# Notebook: a nanobody against a SlmA-like C-terminal domain

The target is the C-terminal domain of a SlmA-like nucleoid occlusion factor from a Gammaproteobacteria bacterium. The binder is a nanobody, a single antibody domain that reaches its target mostly through three loops, CDR1 to CDR3.

Target: MTRPRSTTRKFKQIFSKIEFQIKQNLQKYEQQTKKKLALPSASSANLLLAFVEGGIQQFVRSGFTEKPSQRISDQAAFLTRSLLK

Starting binder: QVQLQESGGGLVQAGGSLRLSCAASGSTDGIYYMGWYRQAPGKLRELVAAIVYTGITKYADSVKGRFTISRDNAKNTVYLQMNSLKAEDTAVYYCNAIAFLRGRFYNYWGQGTQVTVSS

Predicted starting complex, target first:
Amino acid sequence: MTRPRSTTRKFKQIFSKIEFQIKQNLQKYEQQTKKKLALPSASSANLLLAFVEGGIQQFVRSGFTEKPSQRISDQAAFLTRSLLK
Amino acid sequence: QVQLQESGGGLVQAGGSLRLSCAASGSTDGIYYMGWYRQAPGKLRELVAAIVYTGITKYADSVKGRFTISRDNAKNTVYLQMNSLKAEDTAVYYCNAIAFLRGRFYNYWGQGTQVTVSS
Repeated sequence: MTRPRSTTRKFKQIFSKIEFQIKQNLQKYEQQTKKKLALPSASSANLLLAFVEGGIQQFVRSGFTEKPSQRISDQAAFLTRSLLK
Repeated sequence: QVQLQESGGGLVQAGGSLRLSCAASGSTDGIYYMGWYRQAPGKLRELVAAIVYTGITKYADSVKGRFTISRDNAKNTVYLQMNSLKAEDTAVYYCNAIAFLRGRFYNYWGQGTQVTVSS
């Protein structure tokens, strides 16, 4: 199923929802840990979003049989902690 | 947290149709994947159909051309339209969602809904 131009607008809306959740989580982590992001908020969110998309692609490549595991969650948590200084 | 509620299961005659629904509630903005799995007695749980937030879908070979997964983003609801049902489709159908919340991936399951296809 290929992507028409209207699909591009749909991707932006869905992408923005996930990115917004990531930004909120990063702000909560700053408040809870009293640490600051090592990168600007937009860059930090983009990095984590790219990791999430990579995890989805790996899952898709596996034929939807190897869901993101504890390993993938540990990697995401590590990246999140590494962004805080 | 995410909660998943399945509905639409039941008894149906072979050749018939059924539409399953799965509504997600709670912290749903982080959901990037929703799917349907099924488990027949004595068998492993298997993927039936899934949809990622980009709109890309995947189907088990045994259901291609008969089942269609779709998503209503406004309601955080995924549907499974099941046509031309066969006895082999009899199983408990489970809704699954994967979310990225609080810097972690979480895997959520519904309680399941029984689909029984009689001949």

Residues are numbered sequentially along each chain as shown. Structures and binding outcomes here are all computed: plausible estimates from a structure prediction model, with nothing measured.

The modelled site is a largely greasy groove between target helices, with a loop at its edge. In the starting pose, binder Y32 and Y33 (CDR1) lie against target V52, I56, F59 and F64. CDR2 covers F64 with A50 and V52, while Y53 reaches I14, F15 and I56. CDR3 sends F100 to I22 and V52, and F105 to V52, P68, I72, S73 and A76. Target lysines such as K17 and K67 add positive charge around the greasy surface.

Each mutant below is compared with the template, meaning the best design so far.

## 1. T54S, I56L

Both mutations sit in CDR2. In the template, T54 rests on target F11, while I56 has no steady contact with the target.

For the T54S, I56L variant, binding to the target probably improves. The pair becomes part of the template. S54 keeps only a light touch on F11, while L56 now grazes V60 and F64. Elsewhere, Y37 gains an H-bond to K67. The new greasy contact from L56 may help, but the two mutations come together and neither can be credited alone.

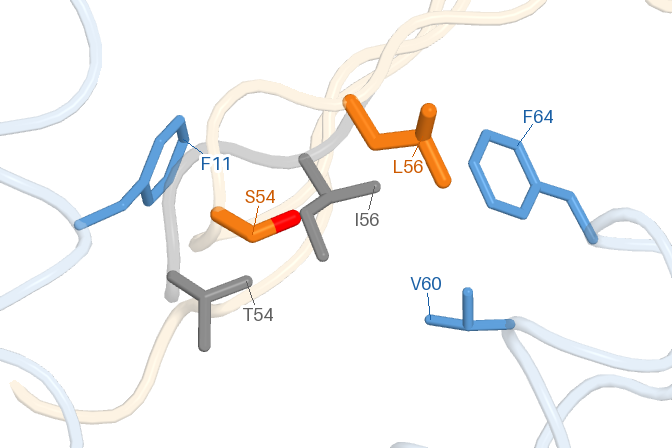
Close-up of T54S and I56L, with the old side chains gray, the new ones orange and target residues F11, V60 and F64 blue. These views use one predicted model apiece and draw its polar contacts as dashes; the text follows the consensus of the predictions, so the two can differ.

## 2. K58M

K58, in CDR2, lies against target G63 and F64, and its side chain H-bonds to the backbone of G63. The mutation swaps a charged side chain for an uncharged, greasy one.

Against the template, K58M is predicted to leave the nanobody a much poorer binder, and the template stands. The model finds no reliable placement for this mutant, so there are no new contacts to read. Methionine cannot make lysine's H-bond to G63, which is a likely part of the loss.

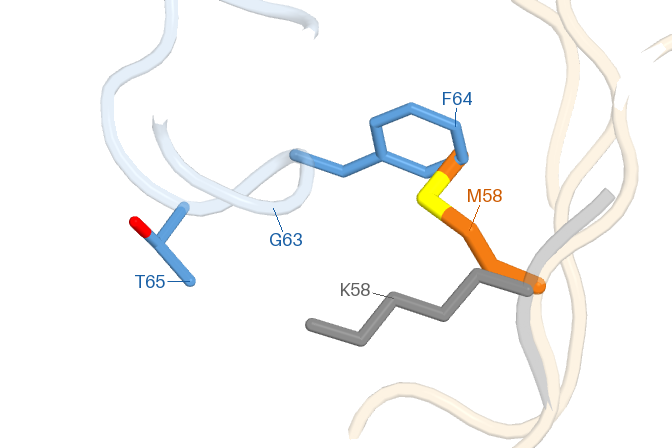
Close-up of K58M, laid onto the earlier design's pose, with target residues G63, F64 and T65.

## 3. D29K

D29, in CDR1, packs against target K17 and forms a salt bridge with it. The mutation reverses the charge.

Once the D29K variant is considered, binding to the target is expected to decrease sharply relative to the template, which is kept. Again the predicted complex is too uncertain to interpret. A lysine here would face another lysine, so repulsion in place of attraction is the probable reason.

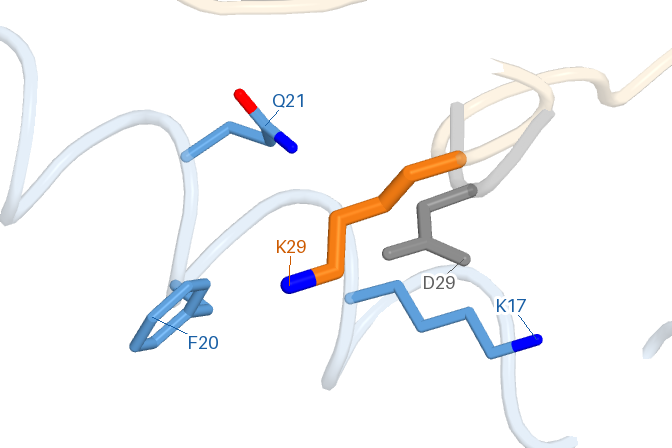
Close-up of D29K, laid onto the earlier design's pose, with target residues K17, F20 and Q21.

## 4. N107S

N107, late in CDR3, makes only a glancing contact with target K67. Serine is smaller but also polar and uncharged.

For the N107S variant, binding to the target probably persists unchanged, and the template keeps N107. S107 grazes K67 just as lightly. A side chain that contributes so little contact presumably has little to lose.

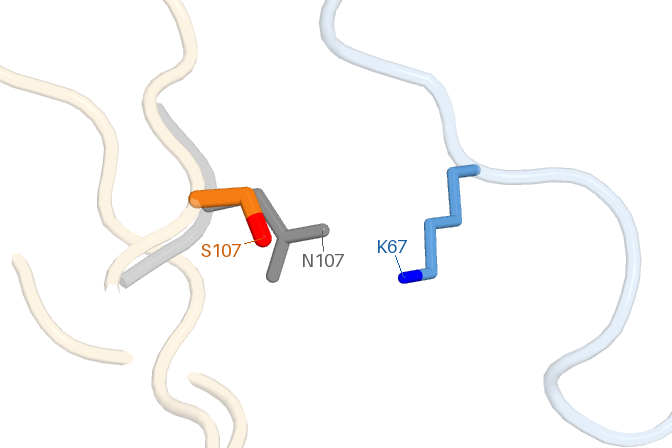
Close-up of N107S, with target residue K67.

## 5. V52L

V52 of the binder, in CDR2, packs against target F64. Leucine is also greasy, but one carbon larger and branched at a different point.

Against the template, V52L is predicted to leave a much poorer binder, so V52 stays. No dependable pose comes out of the model. Greasiness is retained, so the changed shape of the side chain is the more plausible culprit.

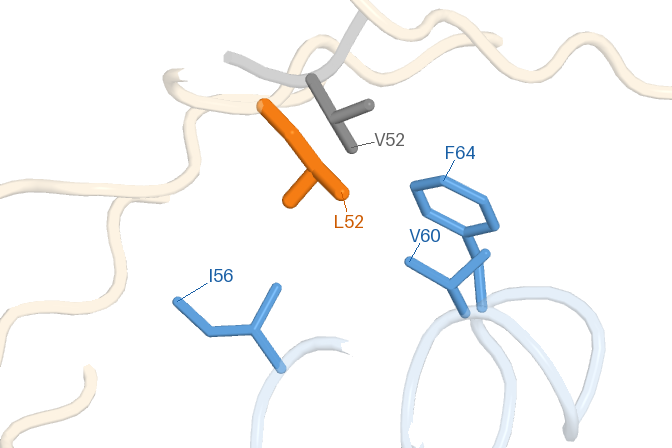
Close-up of V52L, with target residues I56, V60 and F64.

## 6. Y53F

Y53, in CDR2, packs against target F11, I14, F15 and I56 and H-bonds to Q57. Phenylalanine keeps the ring and drops only the hydroxyl.

Once the Y53F variant is considered, binding to the target is expected to fall far below the template, which carries on with Y53. The model cannot settle the mutant on the target with any confidence. Since the hydroxyl is all that is removed, losing its H-bonding ability is the natural suspect.

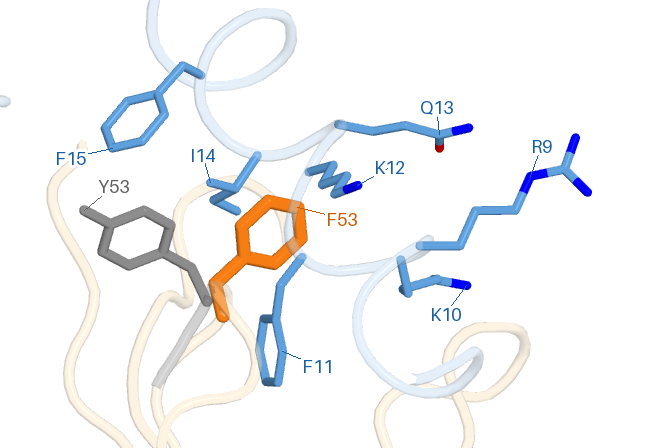
Close-up of Y53F, laid onto the earlier design's pose, with target residues from R9 to F15.

## 7. V52I

This mutant returns to binder position 52, where V52 still packs against target F64. Isoleucine adds one carbon but keeps valine's branch next to the backbone.

For the V52I variant, binding to the target probably improves, and I52 enters the template. The listed contact is the same as before, with F64. Isoleucine and leucine are equal in size, yet leucine fares far worse here, so shape seems to matter more than bulk.

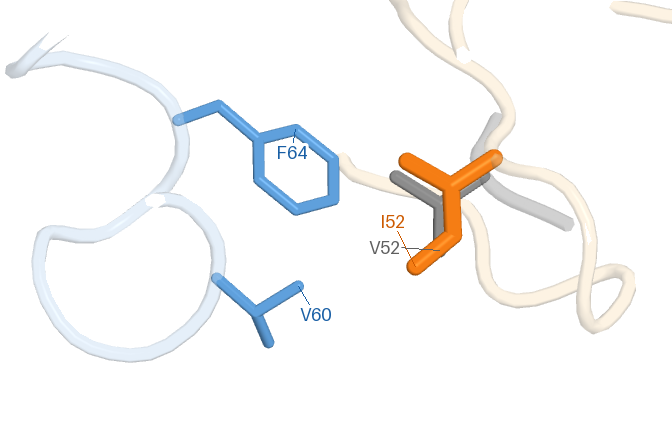
Close-up of V52I, with target residues V60 and F64.

## 8. Y33R

Y33, in CDR1, packs against target F59 and F64. The mutation replaces an aromatic ring with a long, positively charged chain.

Against the template, Y33R is predicted to leave a much poorer binder, and Y33 is retained. The modelled complex loses its definition. A charged side chain is probably a bad substitute for a ring between two phenylalanines.

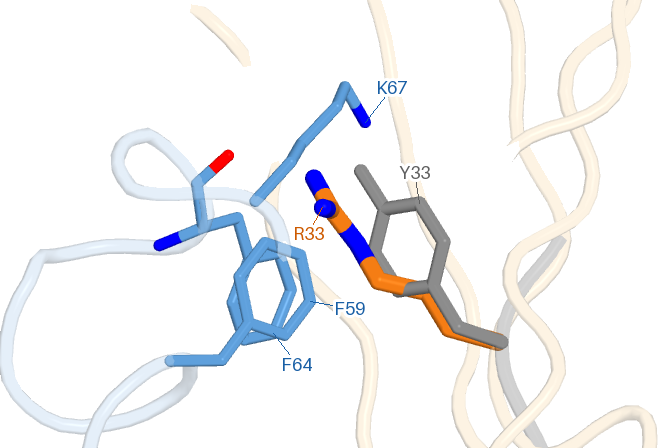
Close-up of Y33R, laid onto the earlier design's pose, with target residues F59, F64 and K67.

## 9. Y53L

Position 53 is tried again. In the current template, Y53 packs against target F11, I14, F15 and I56, with no H-bond now listed. Leucine is greasy but has neither ring nor hydroxyl.

Once the Y53L variant is considered, binding to the target is expected to decrease greatly relative to the template, which is unchanged. The mutant has no trustworthy pose. Together with Y53F, this suggests that greasiness alone does not suffice, and that tyrosine's hydroxyl matters even though its H-bond partner is not constant in the models.

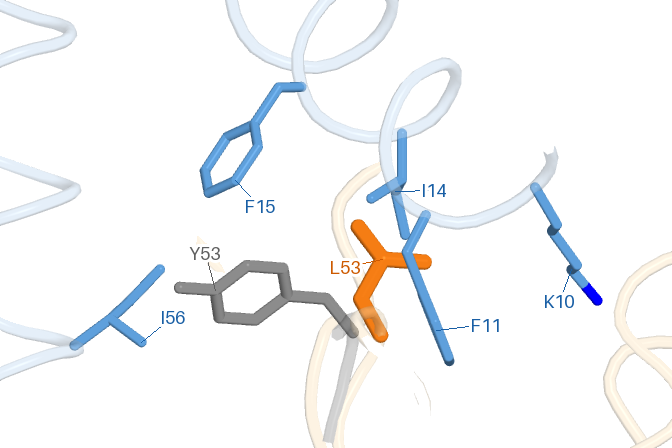
Close-up of Y53L, laid onto the earlier design's pose, with target residues K10, F11, I14, F15 and I56.

## 10. F105L

F105, in CDR3, packs against target V52, P68 and I72, and its backbone H-bonds to S73. Leucine is greasy but not aromatic.

For the F105L variant, binding to the target probably deteriorates badly, so F105 remains. The model offers no firm position for the mutant. Loss of the flat, bulky ring is the likely cause.

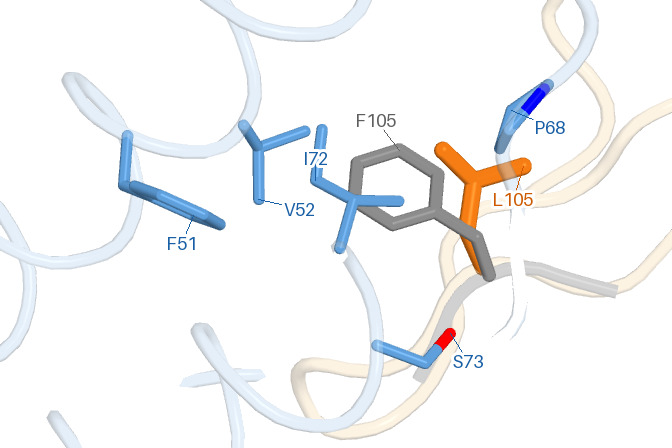
Close-up of F105L, laid onto the earlier design's pose, with target residues F51, V52, P68, I72 and S73.

## 11. G30Q, G103N

G30 (CDR1) skims target I18 and Q21. G103 (CDR3) skims N25, S73, A76 and A77. Both mutations add a polar side chain where there was none.

Against the template, G30Q with G103N is predicted to leave a poorer binder, and neither is carried forward. Q30 still only skims its neighbors, now including K17, while N103 packs against N25. Elsewhere, K58 loses its H-bond to the backbone of G63, which may account for some of the decline. The pair does not show which mutation is responsible.

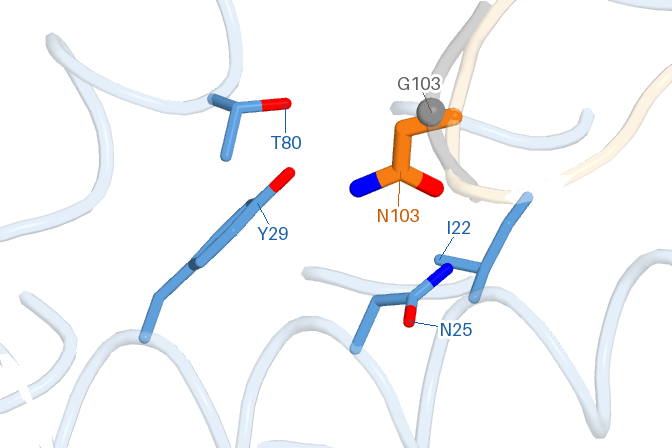
Close-up of G103N, with target residues I22, N25, Y29 and T80.

## 12. F105I

F105 still packs against target V52, P68 and I72, with its backbone H-bonded to S73. This time the replacement is isoleucine, another greasy side chain without a ring.

Once the F105I variant is considered, binding to the target is expected to drop far below the template, which keeps F105. No believable pose emerges. Leucine and isoleucine differ in shape but share the missing ring, which strengthens the case for an aromatic here.

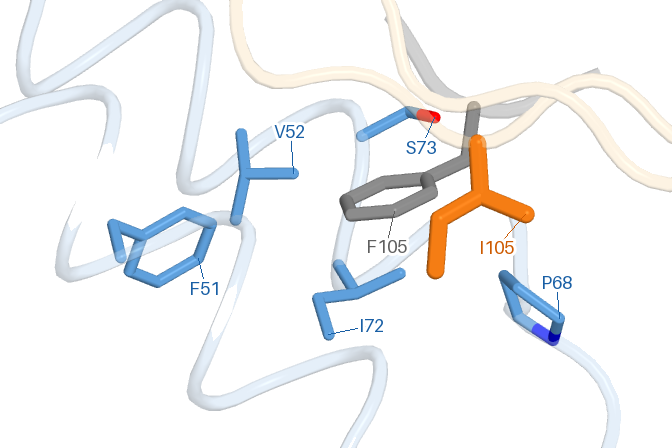
Close-up of F105I, laid onto the earlier design's pose, with target residues F51, V52, P68, I72 and S73.

## 13. S54T, L56S

In CDR2, S54 lightly touches target T7 and F11, and L56 packs against F64. One mutation restores the original threonine; the other puts a small polar residue at 56.

For the S54T, L56S variant, binding to the target probably deteriorates, and the template keeps S54 and L56. T54 grazes F11 only, and S56 has no steady contact. Losing the greasy contact with F64 is a reasonable explanation, though the mutations are not separated.

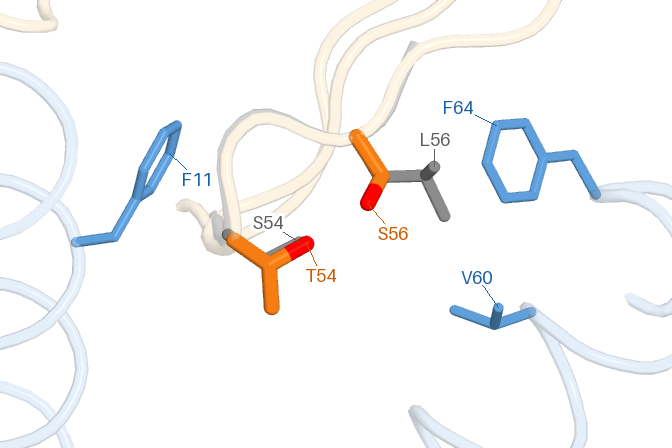
Close-up of S54T and L56S, with target residues F11, V60 and F64.

## 14. I98L

I98, in CDR3, packs against target F59, K67 and P68. Leucine has the same size and greasiness but a different branch point.

Against the template, I98L is predicted to leave a much better binder, and L98 is carried forward. L98 keeps F59 and K67 but loses P68, while I52 gains contact with F59. A better fit around F59 is possible, but these contacts do not explain so large a gain.

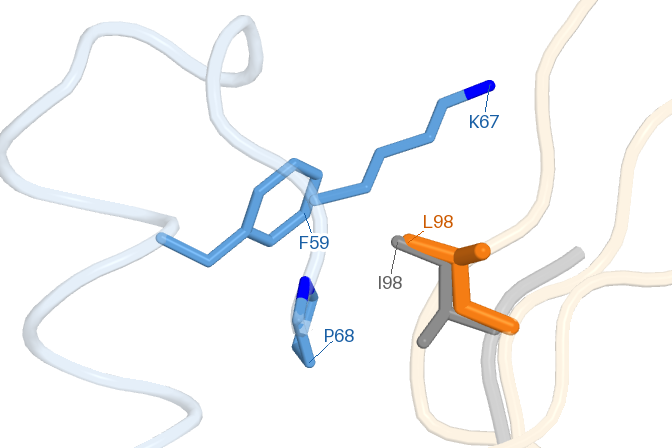
Close-up of I98L, with target residues F59, K67 and P68.

## 15. F100N

F100, in CDR3, packs against target I18, I22 and V52. Asparagine is smaller and polar.

Once the F100N variant is considered, binding to the target is expected to decrease drastically relative to the template, so F100 stays. The model gives no secure pose. A polar side chain is a poor match for three greasy neighbors.

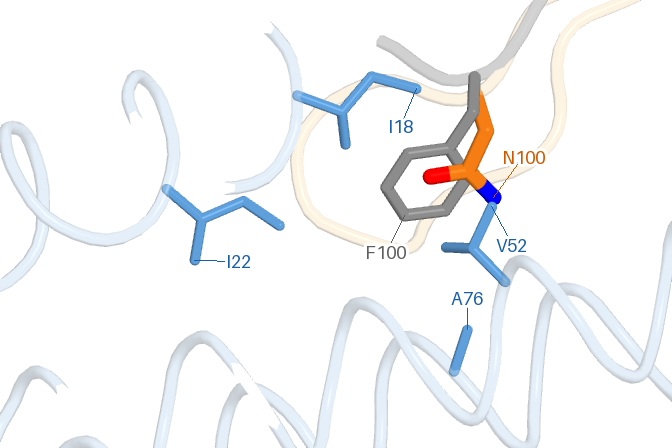
Close-up of F100N, with target residues I18, I22, V52 and A76.

## 16. G103D

G103 again skims target N25, S73, A76 and A77. Aspartate brings a short, negatively charged side chain.

For the G103D variant, binding to the target probably improves, and D103 joins the template. D103 H-bonds to Y29, pairs backbone to backbone with A77, and packs against A77 and T80. R104 loses an H-bond to Q70. The new polar contacts plausibly outweigh that loss.

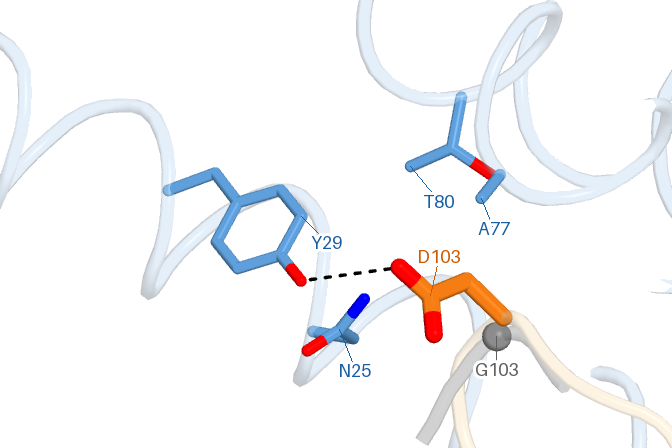
Close-up of G103D, with target residues N25, Y29, A77 and T80.

## 17. A50Y

A50, in CDR2, packs against target F64. Tyrosine is far larger.

Against the template, A50Y is predicted to leave a much poorer binder, and A50 is kept. The mutant's placement cannot be trusted. There is probably too little room for a large ring.

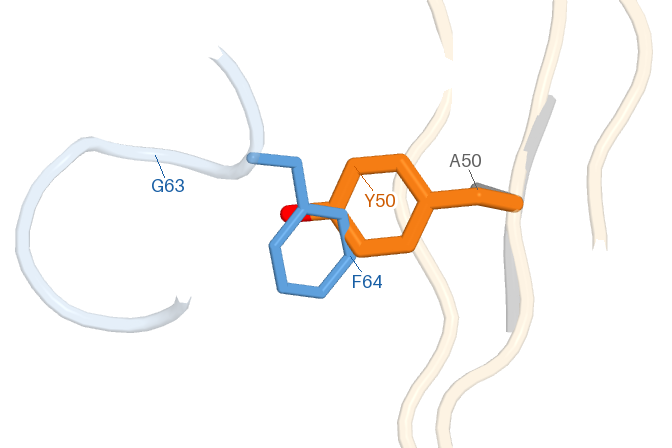
Close-up of A50Y, laid onto the earlier design's pose, with target residues G63 and F64.

## The final design

The best design is the G103D mutant, which carries T54S, I56L, V52I, I98L and G103D. It is predicted to bind much better than the start, with a confidently modelled interface.

Final binder: QVQLQESGGGLVQAGGSLRLSCAASGSTDGIYYMGWYRQAPGKLRELVAAIIYSGLTKYADSVKGRFTISRDNAKNTVYLQMNSLKAEDTAVYYCNALAFLRDRFYNYWGQGTQVTVSS

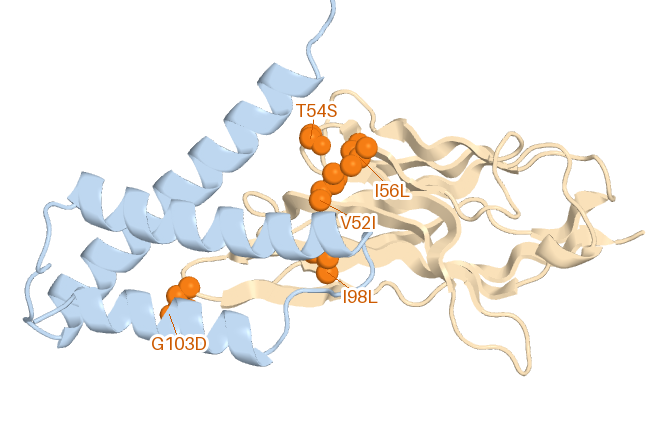
The whole final complex, target pale blue and binder pale orange, with the side chains that differ from the start as orange spheres.

## What this target wants from a binder

The predictions favor aromatic side chains against the greasy groove. F105 tolerates neither leucine nor isoleucine, and Y53 seems to need both its ring and its hydroxyl. Y33 and F100 fail when replaced by arginine and asparagine, though milder swaps there are untested.

Around target F59 and F64, shape counts as well as greasiness: isoleucine is favored at 52, leucine at 98, and small alanine over tyrosine at 50. Leucine at 56 looks helpful, but it was only ever changed alongside position 54.

Polar contacts matter at the edges. The predictions favor an acidic residue at 29 facing K17, lysine at 58 reaching the backbone of G63, and aspartate at 103 near Y29. Asparagine at 103 did worse, but only in company with G30Q. Position 107 seems free to vary, at least between asparagine and serine.

What to avoid is positive charge facing K17, charged or polar replacements for the buried rings, and extra bulk at position 50.